# A nanobody against an Acidobacteriota deaminase

We begin with a 123-residue nanobody, modelled against a helix and neighbouring loops of 2-iminobutanoate/2-iminopropanoate deaminase from Acidobacteriota.

Here is the target: MNLMKSARTKQSLVLAALITLSASATAFAQNKVIGFTKGTPLSEGYIAGNTLYIAGHIGTDAQGKVIGIDITQQTTNAIVAVKKVIEDAGFQDADIVSVTIYVTDLNDVPAMNAVYKKLIPDPKPARATVQVAGLIGGAKIEISAIAVKH

And here is the starting design: QVQLQESGGGLVQPGGSLRLSCAASGFISKFDSMNWVRQAPGEGREWVSSIWPSFDVTYYADSVKGRFTIARDNVKNTLYLLMDSLKSDDTAVYYCARAPINRRYGRLVYESWGQGTQVTVSS

This is the structural model for those sequences.
Amino acid sequence: MNLMKSARTKQSLVLAALITLSASATAFAQNKVIGFTKGTPLSEGYIAGNTLYIAGHIGTDAQGKVIGIDITQQTTNAIVAVKKVIEDAGFQDADIVSVTIYVTDLNDVPAMNAVYKKLIPDPKPARATVQVAGLIGGAKIEISAIAVKH
Amino acid sequence: QVQLQESGGGLVQPGGSLRLSCAASGFISKFDSMNWVRQAPGEGREWVSSIWPSFDVTYYADSVKGRFTIARDNVKNTLYLLMDSLKSDDTAVYYCARAPINRRYGRLVYESWGQGTQVTVSS
């Protein structure tokens, strides 16, 4: 920027116009992807047409830990993270049409359901609930979802 | 940035009660958890209680369950901790803290802290 001292007045006008055009194009591109960071293996949400694909989310405490928090707290935090992706994408919770729930212990499903019923609006989306051998970070639950804009 | 200010601490005898307050200046998002965390002398910080105000859910550490109640007044933008049946082990500095949900799993971080209020339980 400071290397253009000899032509700053004329190039400032041209640079401002180019920056304005670039900012407009960049704004449109950002609406397709939620929460991607370069060097990471996933986007937290991905919009394709009227459909939002929501990455799996675990639930942590406020220190990023899953150890020592129970299934009801982990479920709450996972669902709230999913809701945050939905809001950031310009969708609504009522747009959720499909949910996949991964648990490490099917005995946790009744307690998980109590939280889920409170936080997910009616009509409830289609859902799969499966037990897996393990989840990242030692989590008890991971939740992914698909939302479709009406 | 949200600023948080605790009040209501003091000296109380075992079995007594206190109400802590945390006034927030600034916007509390529906995706913010609000928390009480305490630190006894020479110890690390210990989570006490959380509320998700927009989702009407509360959580408590086992050490305080049944004795403490977390609540929020949305009009006053104030978080409360009602502490009953206080014990000497409850002696600590009590902090309120805001922790927004991080969409990326494994990364919840306390982003705003109050300066703390001292609670001392002794005869």
């Amino acid at each position: 920027m400071n290397l253009m001292k000899s032509a700053r007045t004329k190039q400032s006008l041209v640079l401002a116009a180019l920056i304005t055009l670039s900012a407009s194009a960049t704004a449109f591109a950002q609406n397709k992807v939620i929460g991607f960071t370069k060097g990471t293996p996933l986007s937290e949400g991905y919009i394709a047409g009227n459909t939002l694909y929501i990455a799996g989310h675990i639930g942590t405490d406020a220190q990023g830990k899953v150890i020592g928090i129970d299934i009801t707290q982990q479920t709450t935090n996972a669902i709230v993270a999913v809701k945050k992706v939905i809001e950031d994408a310009g969708f609504q919770d009522a747009d959720i049409v499909s949910v996949t729930i991964y648990v490490t212990d099917l005995n946790d499903v009744p307690a998980m359901n109590a939280v889920y019923k409170k936080l997910i609006p009616d009509p409830k989306p289609a859902r799969a609930t499966v037990q897996v051998a393990g989840l990242i970070g030692g989590a008890k639950i991971e939740i992914s979802a698909i939302a479709v804009k009406h | 940035q949200v600023q948080l200010q605790e009040s209501g601490g003091g000296l109380v005898q075992p079995g007594g009660s206190l109400r802590l307050s945390c006034a927030a200046s600034g916007f509390i998002s529906k995706f913010d958890s609000m928390n009480w965390v305490r630190q006894a002398p020479g110890e690390g910080r210990e989570w006490v209680s959380s509320i998700w105000p927009s989702f009407d859910v509360t959580y408590y550490a086992d050490s305080v369950k049944g004795r403490f109640t977390i609540a929020r007044d949305n009009v006053k933008n104030t978080l409360y901790l009602l502490m009953d049946s206080l014990k000497s082990d409850d002696t600590a500095v009590y902090y309120c803290a805001r922790a927004p949900i991080n969409r990326r799993y494994g990364r919840l971080v306390y982003e705003s802290w109050g300066q703390g209020t001292q609670v001392t339980v002794s005869s």

Nothing here is measured in a lab: every structure and outcome is a computed prediction. Numbering runs sequentially along each chain, without an antibody scheme.

The binder's Phe31 in CDR1, Trp52, Phe55, Val57 and Tyr59 in CDR2, and Ile101 in CDR3 line the target's helical stretch from Thr72 to Asp88. Further along, CDR3 reaches the target's Glu44 and the loop around Ala62. Each candidate carries several replacements, and we compare it with the parent sequence, meaning the best design so far.

## The helical face and its borders

Our first candidate is Met34Leu/Val57Leu. Met34 has no steady target contact, while Val57 rests on the target's Thr76. Relative to the parent sequence, the pair strengthens the predicted association, and both replacements carry forward. Leu57 now also reaches the target's Lys118 and Leu119. Its extra length plausibly bridges the two helices, although Leu34 could contribute indirectly.

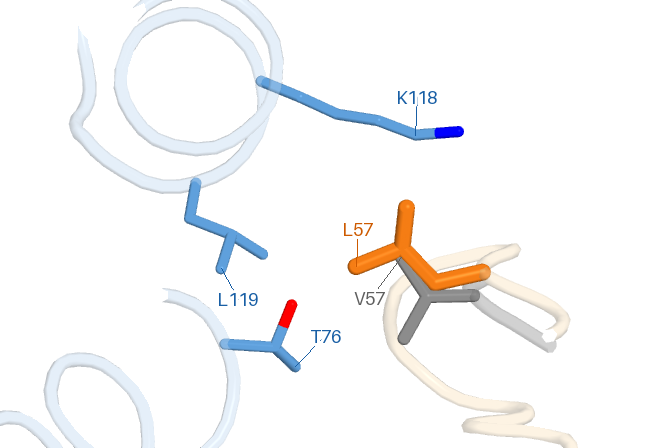
Val57Leu beside target Thr76, Lys118 and Leu119, with the old side chain gray, the new one orange and target residues blue. In every panel, a dashed line is a polar contact in that particular model; the discussion ignores those that don't recur across predictions.

Next comes Lys30Arg/Tyr59Ala. Lys30 forms a salt bridge with the target's Glu87, and Tyr59 lies across Thr72, Gln73 and Thr76, hydrogen bonding to both threonines. After these replacements, we expect a large loss in affinity. No reliable pose emerges. Since arginine keeps the charge, the missing tyrosine ring and hydroxyl are the likelier cause.

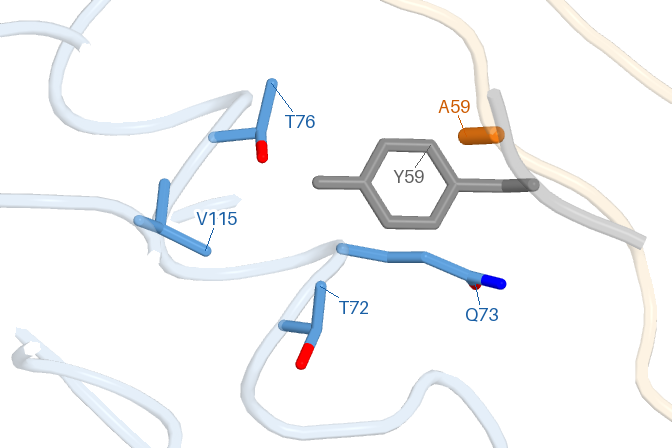
Tyr59Ala beside target Thr72, Gln73 and Thr76.

Now consider Leu57Val/Asn102Gly/Arg104Leu/Tyr105Gly. Leu57 spans the helices, Arg104 pairs with the target's Glu44 and hydrogen bonds to Gly35 and Thr37, and the other two only graze the surface. Versus the parent sequence, this is probably a far weaker binder. Its placement is uncertain, but lost charge pairing, shorter reach and a floppier CDR3 could all contribute.

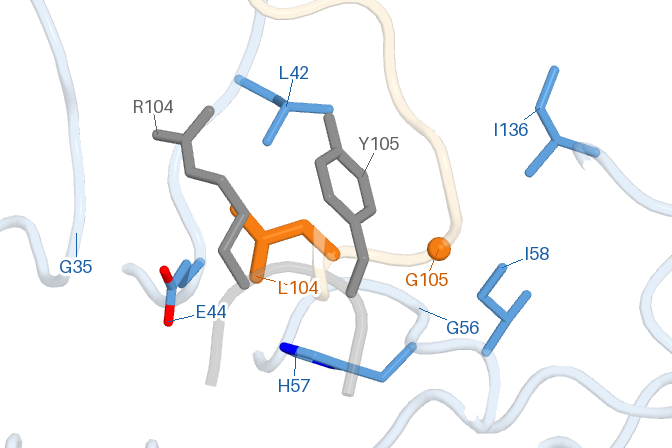
Arg104Leu/Tyr105Gly near target Gly35, Glu44 and His57.

In Phe31His/Trp52Tyr/Ile101Val/Arg103Ser, the first three original residues cover the target helix between Thr76 and Glu87, while Arg103 forms salt bridges with Glu44 and Asp88. The predicted effect on binding is strongly unfavorable. The complex has no dependable arrangement, perhaps because smaller or more polar side chains cover the helix poorly.

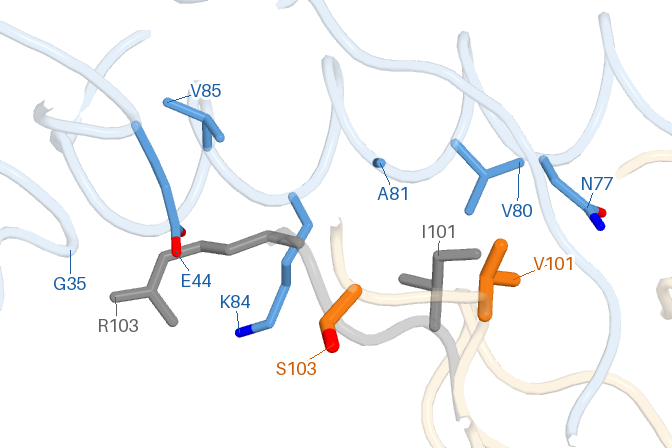
Arg103Ser/Ile101Val laid onto the parent's pose, near target Glu44, Val80 and Lys84.

What about Phe55Gln/Leu108Ser? Phe55 sits against the target's Val80, Lys83 and Leu119, and Leu108 against Ala62. Relative to the parent sequence, the pair greatly weakens the modelled association, leaving no trustworthy pose. Both replacements put polar groups where hydrocarbon met hydrocarbon, which probably suits these patches badly.

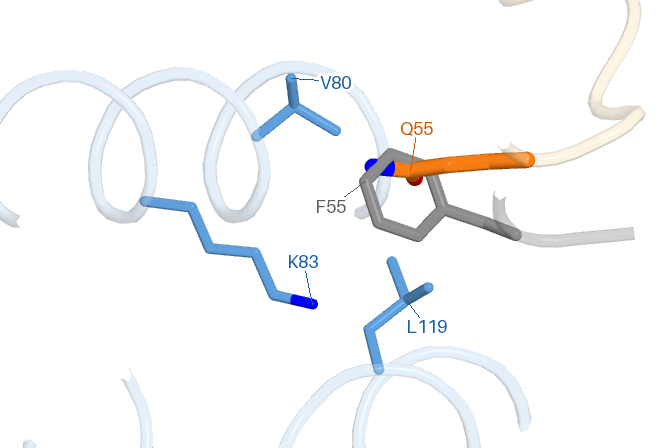
Phe55Gln beside target Val80, Lys83 and Leu119.

## The charged rim and the CDR3 contacts

Take Lys30Asn/Arg107Gln. Lys30 pairs with the target's Glu87, and Arg107 leans on Gly64. After this change, the binder is expected to lose affinity. Gln107 keeps the Gly64 contact, but Asn30 has no steady partner and Leu57 slips off the target's Thr76. The missing salt bridge is a reasonable suspect.

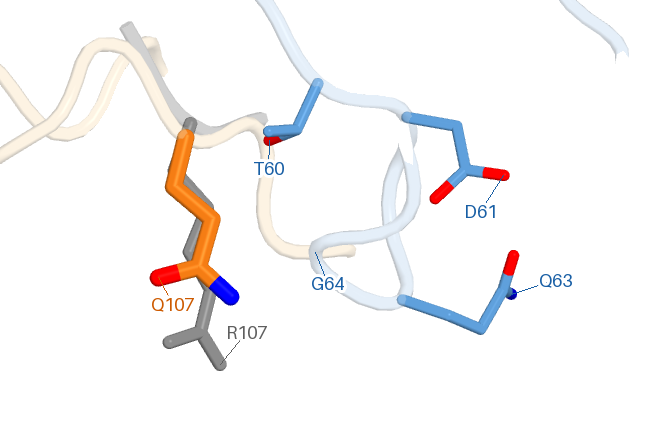
Arg107Gln near target Thr60, Asp61, Gln63 and Gly64.

With Arg103Ser/Tyr105Gly, we replace the arginine linking the target's Glu44 and Asp88, and a tyrosine that skims His57 through Thr60. This candidate is probably a weaker binder than the parent sequence. Ser103 finds no lasting contact, and CDR3 trades its hold on the target's Thr60 and Gly64 for contacts at Ala62 and Gln63. Lost salt bridges or glycine's flexibility might be responsible.

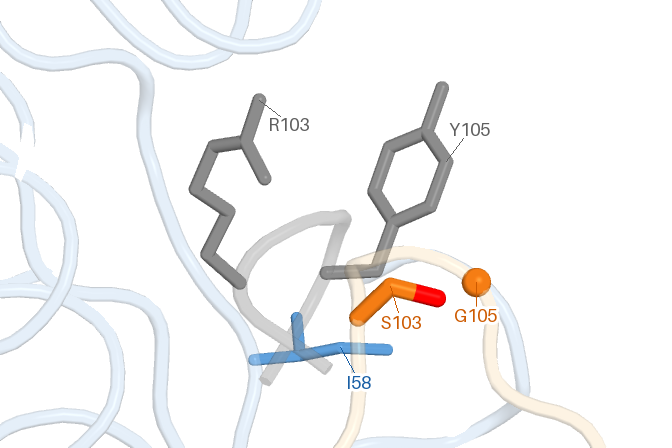
Arg103Ser/Tyr105Gly near target Ile58, with the parent laid onto the new pose.

We move to Ile101Phe/Asn102Val. Ile101 nestles among the target's Asn77, Val80, Ala81 and Lys84, while Asn102 just brushes Ala81. The computed call on binding is strongly unfavorable, and the binder cannot be placed with confidence. A phenyl ring may be too bulky here, or valine may constrain the loop awkwardly.

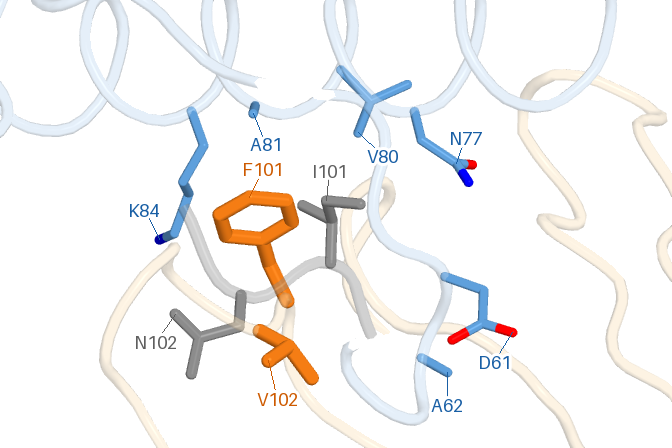
Ile101Phe/Asn102Val beside target Asn77, Val80, Ala81 and Lys84.

Leu57Val/Arg107Asn changes the leucine between the helices and the arginine on the target's Gly64. Relative to the parent sequence, it sharply weakens the predicted association. Without a reliable pose we can only infer why: valine probably falls short of the target's Lys118 and Leu119, and asparagine may add to the cost.

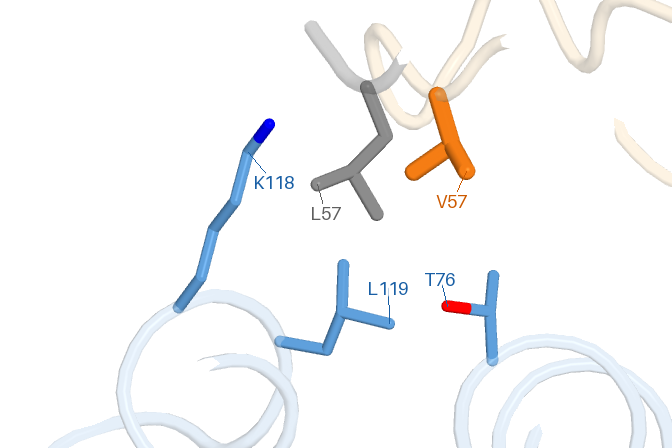
Leu57Val beside target Thr76, Lys118 and Leu119.

Next is Phe55Asn/Arg104Tyr/Tyr105Leu/Leu108Lys. On the target, Phe55 covers the Val80 patch, Arg104 pairs with Glu44, Tyr105 skims the His57 region and Leu108 meets Ala62. We expect a large drop in affinity. No convincing complex forms, plausibly because nonpolar packing and a charge pair are removed together.

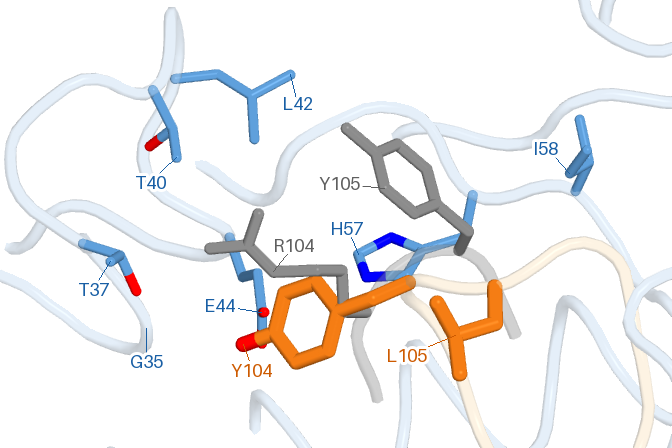
Arg104Tyr/Tyr105Leu laid onto the parent's pose, near target Gly35, Thr37, Glu44 and His57.

Phe55Met/Arg104Gln revisits the ring on the target's Val80 and the charge facing Glu44. Versus the parent sequence, it is probably a much weaker binder, again without a settled pose. Methionine is still hydrophobic, so either ring shape matters at 55, or this parent depends on Arg104, or both.

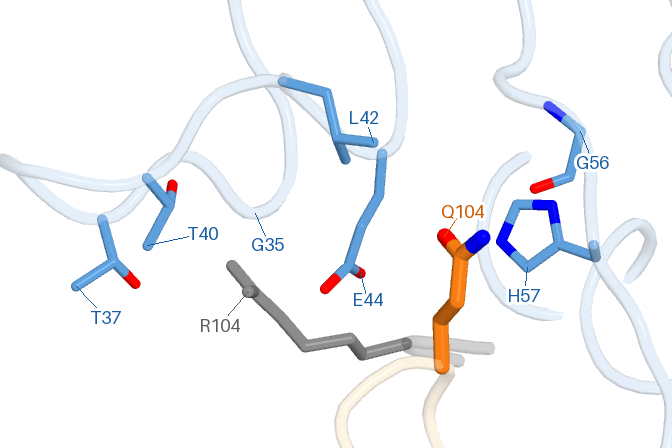
Arg104Gln laid onto the parent's pose, near target Gly35, Thr37 and Glu44.

Now take Ser33Leu/Arg103Ser/Tyr105Asn/Val109Arg. Ser33 and Val109 have no steady target contacts, and Tyr105 has only glancing ones. Arg103 pairs with the target's Glu44 and Asp88 while lying against Lys84. The predicted effect on binding is favorable, and all four replacements enter the parent sequence.

Ser103 now hydrogen bonds to the target's Lys84, the Gly106 backbone to Glu44, and Trp52 to Asn77, although some contacts elsewhere disappear. The other new residues touch the target lightly at most. Serine may relieve repulsion from Lys84, but it also appeared in a losing candidate alongside Gly105, so its value seems to depend on its company.

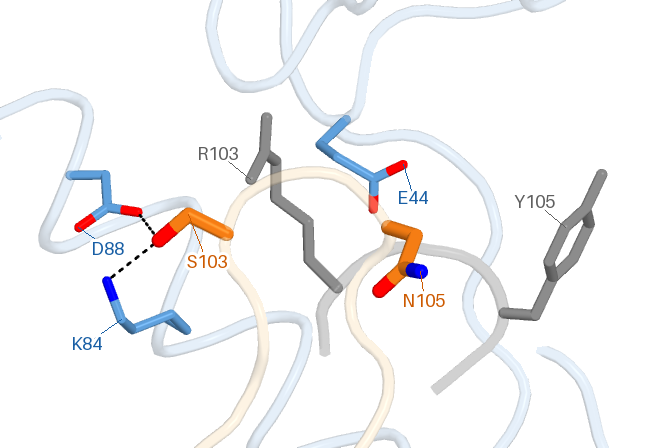
Arg103Ser/Tyr105Asn near target Glu44, Lys84 and Asp88, with the earlier binder laid onto the new pose.

## Helix contacts, loop contacts and their neighbours

From this parent comes Leu57Val/Asn105Gly. Leu57 still spans the helices, and Asn105 grazes the target's Glu44. The pair weakens the modelled association. Gly105 gains a backbone hydrogen bond to Glu44, but Val57 reaches only Thr76, and Trp52 and Tyr59 give up some helix contacts. Poorer CDR2 packing may outweigh the new hydrogen bonding.

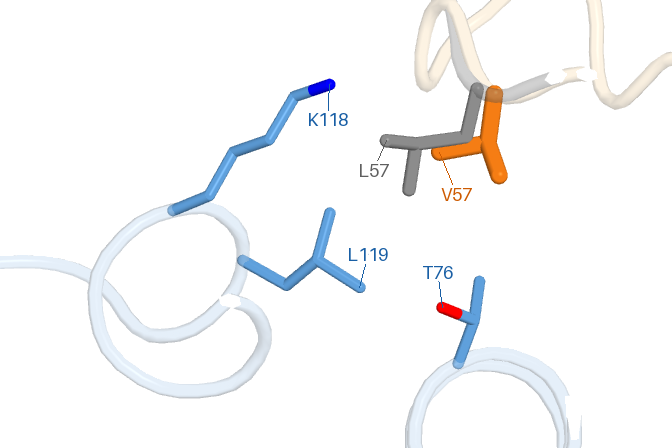
Leu57Val with target Thr76, Lys118 and Leu119.

Thr58Ser/Pro100Ala changes two residues that have no steady contact with the target. After these replacements, the binder is expected to gain affinity, and both carry forward. Neither new residue engages the target, and Phe31 loses its contact with Val80. The contacts do not explain this gain, though altered loop geometry is possible.

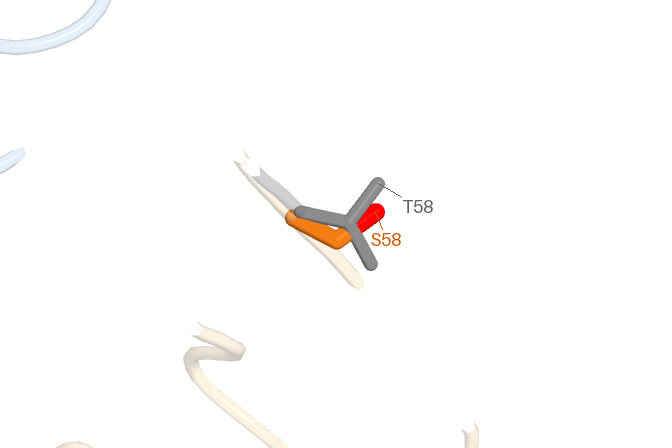
Thr58Ser, with no target residue close enough to draw.

Consider Leu57Val/Ile101Pro/Arg109Ile/Tyr110Phe. On the target, Leu57 bridges the helices, Ile101 covers Val80, Ala81 and Lys84, Arg109 brushes Ala62, and Tyr110 rests on Ala62 and Gln63. Versus the parent sequence, this is probably a far weaker binder. Phe110 finds Asp61, Gln63 and Val66, but Val57 misses Lys118 and Leu119, Pro101 misses Val80, and Ser103 loses its hydrogen bonds to Lys84 and Asp88. The new loop packing apparently cannot repay those helix losses.

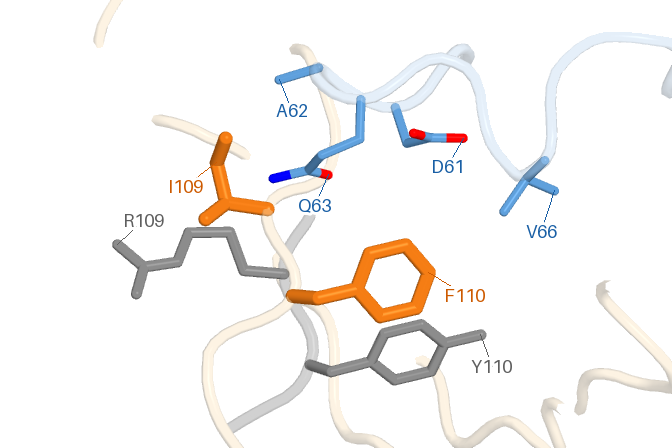
Tyr110Phe/Arg109Ile beside target Asp61, Ala62, Gln63 and Val66.

In Phe31Tyr/Ala99Val, the original phenylalanine lies along the target's Lys83, Lys84 and Glu87, and the alanine just reaches Ala62. The computed call on binding is strongly unfavorable. Tyr31 adds a hydrogen bond to Glu87 and Val99 presses on Ala62, yet Ser103 loses its bond to Lys84 and Gly106 its bond to Glu44. Added bulk may nudge CDR3 out of position.

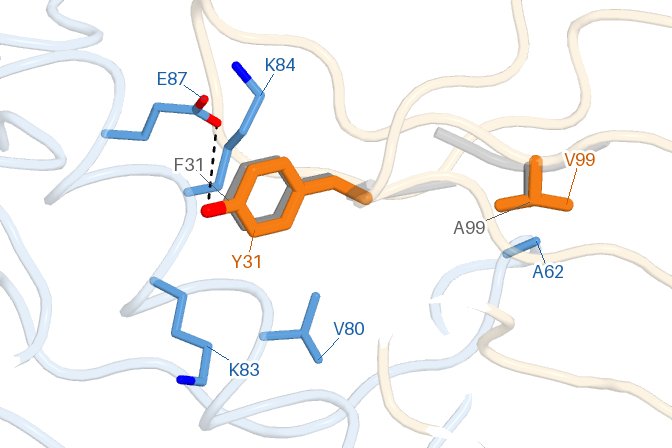
Phe31Tyr/Ala99Val near target Ala62, Lys83, Lys84 and Glu87.

Then we have Phe31Glu/Ala99Gly/Asn105Lys/Leu108Glu. Phe31 covers that same patch, Ala99 and Asn105 lightly touch the target's Ala62 and Glu44 respectively, and Leu108 sits on Asp61 and Ala62. Relative to the parent sequence, this greatly weakens the predicted association, and the pose is unresolved. The glutamates probably sacrifice packing while bringing negative charge near the target's Glu87 and Asp61.

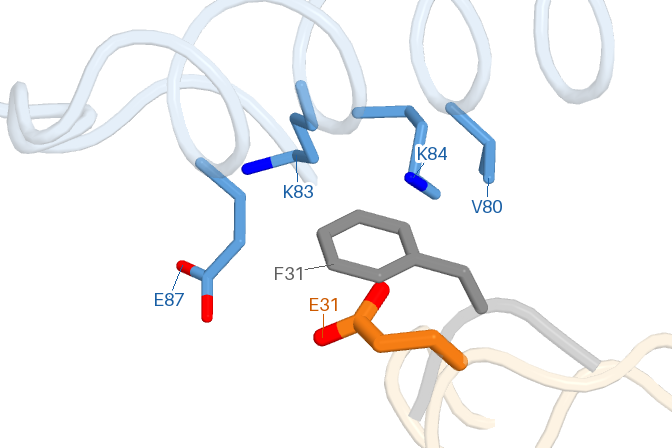
Phe31Glu laid onto the parent's pose, beside target Val80, Lys83, Lys84 and Glu87.

## The whole interface

The best design overall is Ser33Leu/Met34Leu/Val57Leu/Thr58Ser/Pro100Ala/Arg103Ser/Tyr105Asn/Val109Arg. It is predicted to bind far better than the starting design, with a confidently modelled interface.

Here is its sequence: QVQLQESGGGLVQPGGSLRLSCAASGFISKFDLLNWVRQAPGEGREWVSSIWPSFDLSYYADSVKGRFTIARDNVKNTLYLLMDSLKSDDTAVYYCARAAINSRNGRLRYESWGQGTQVTVSS

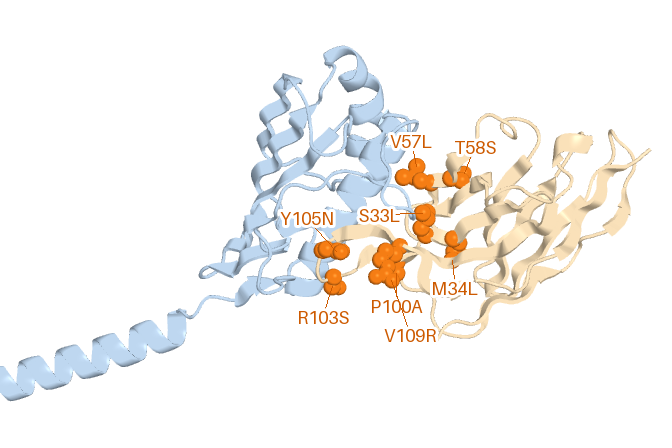
The whole final complex, with the target pale blue, the binder pale orange and side chains that differ from the start as orange spheres.

So what does this target want? Replacements always come in groups here, so single-position lessons are inferences. The predictions favor hydrophobic cover over the target helices, supplied by the binder's aromatic Phe31, Trp52, Phe55 and Tyr59, its branched Ile101, and a leucine at 57 long enough to reach the target's Lys118 and Leu119.

Around that core, they favor a positive Lys30 facing the target's Glu87, and Leu108 and Tyr110 resting on the Ala62 loop. In the final CDR3, they favor a small, polar Ser103 bonding to the target's Lys84 and Asp88, with the Gly106 backbone meeting Glu44.

They disfavor combinations that shorten the binder's residues 57 or 59, remove the ring at 55, replace Ile101 or Arg104, put glycine at 105, or place acids at 31 and 108. Even an added hydrogen bond, as with Tyr31, is not favored when it comes with the loss of those CDR3 contacts.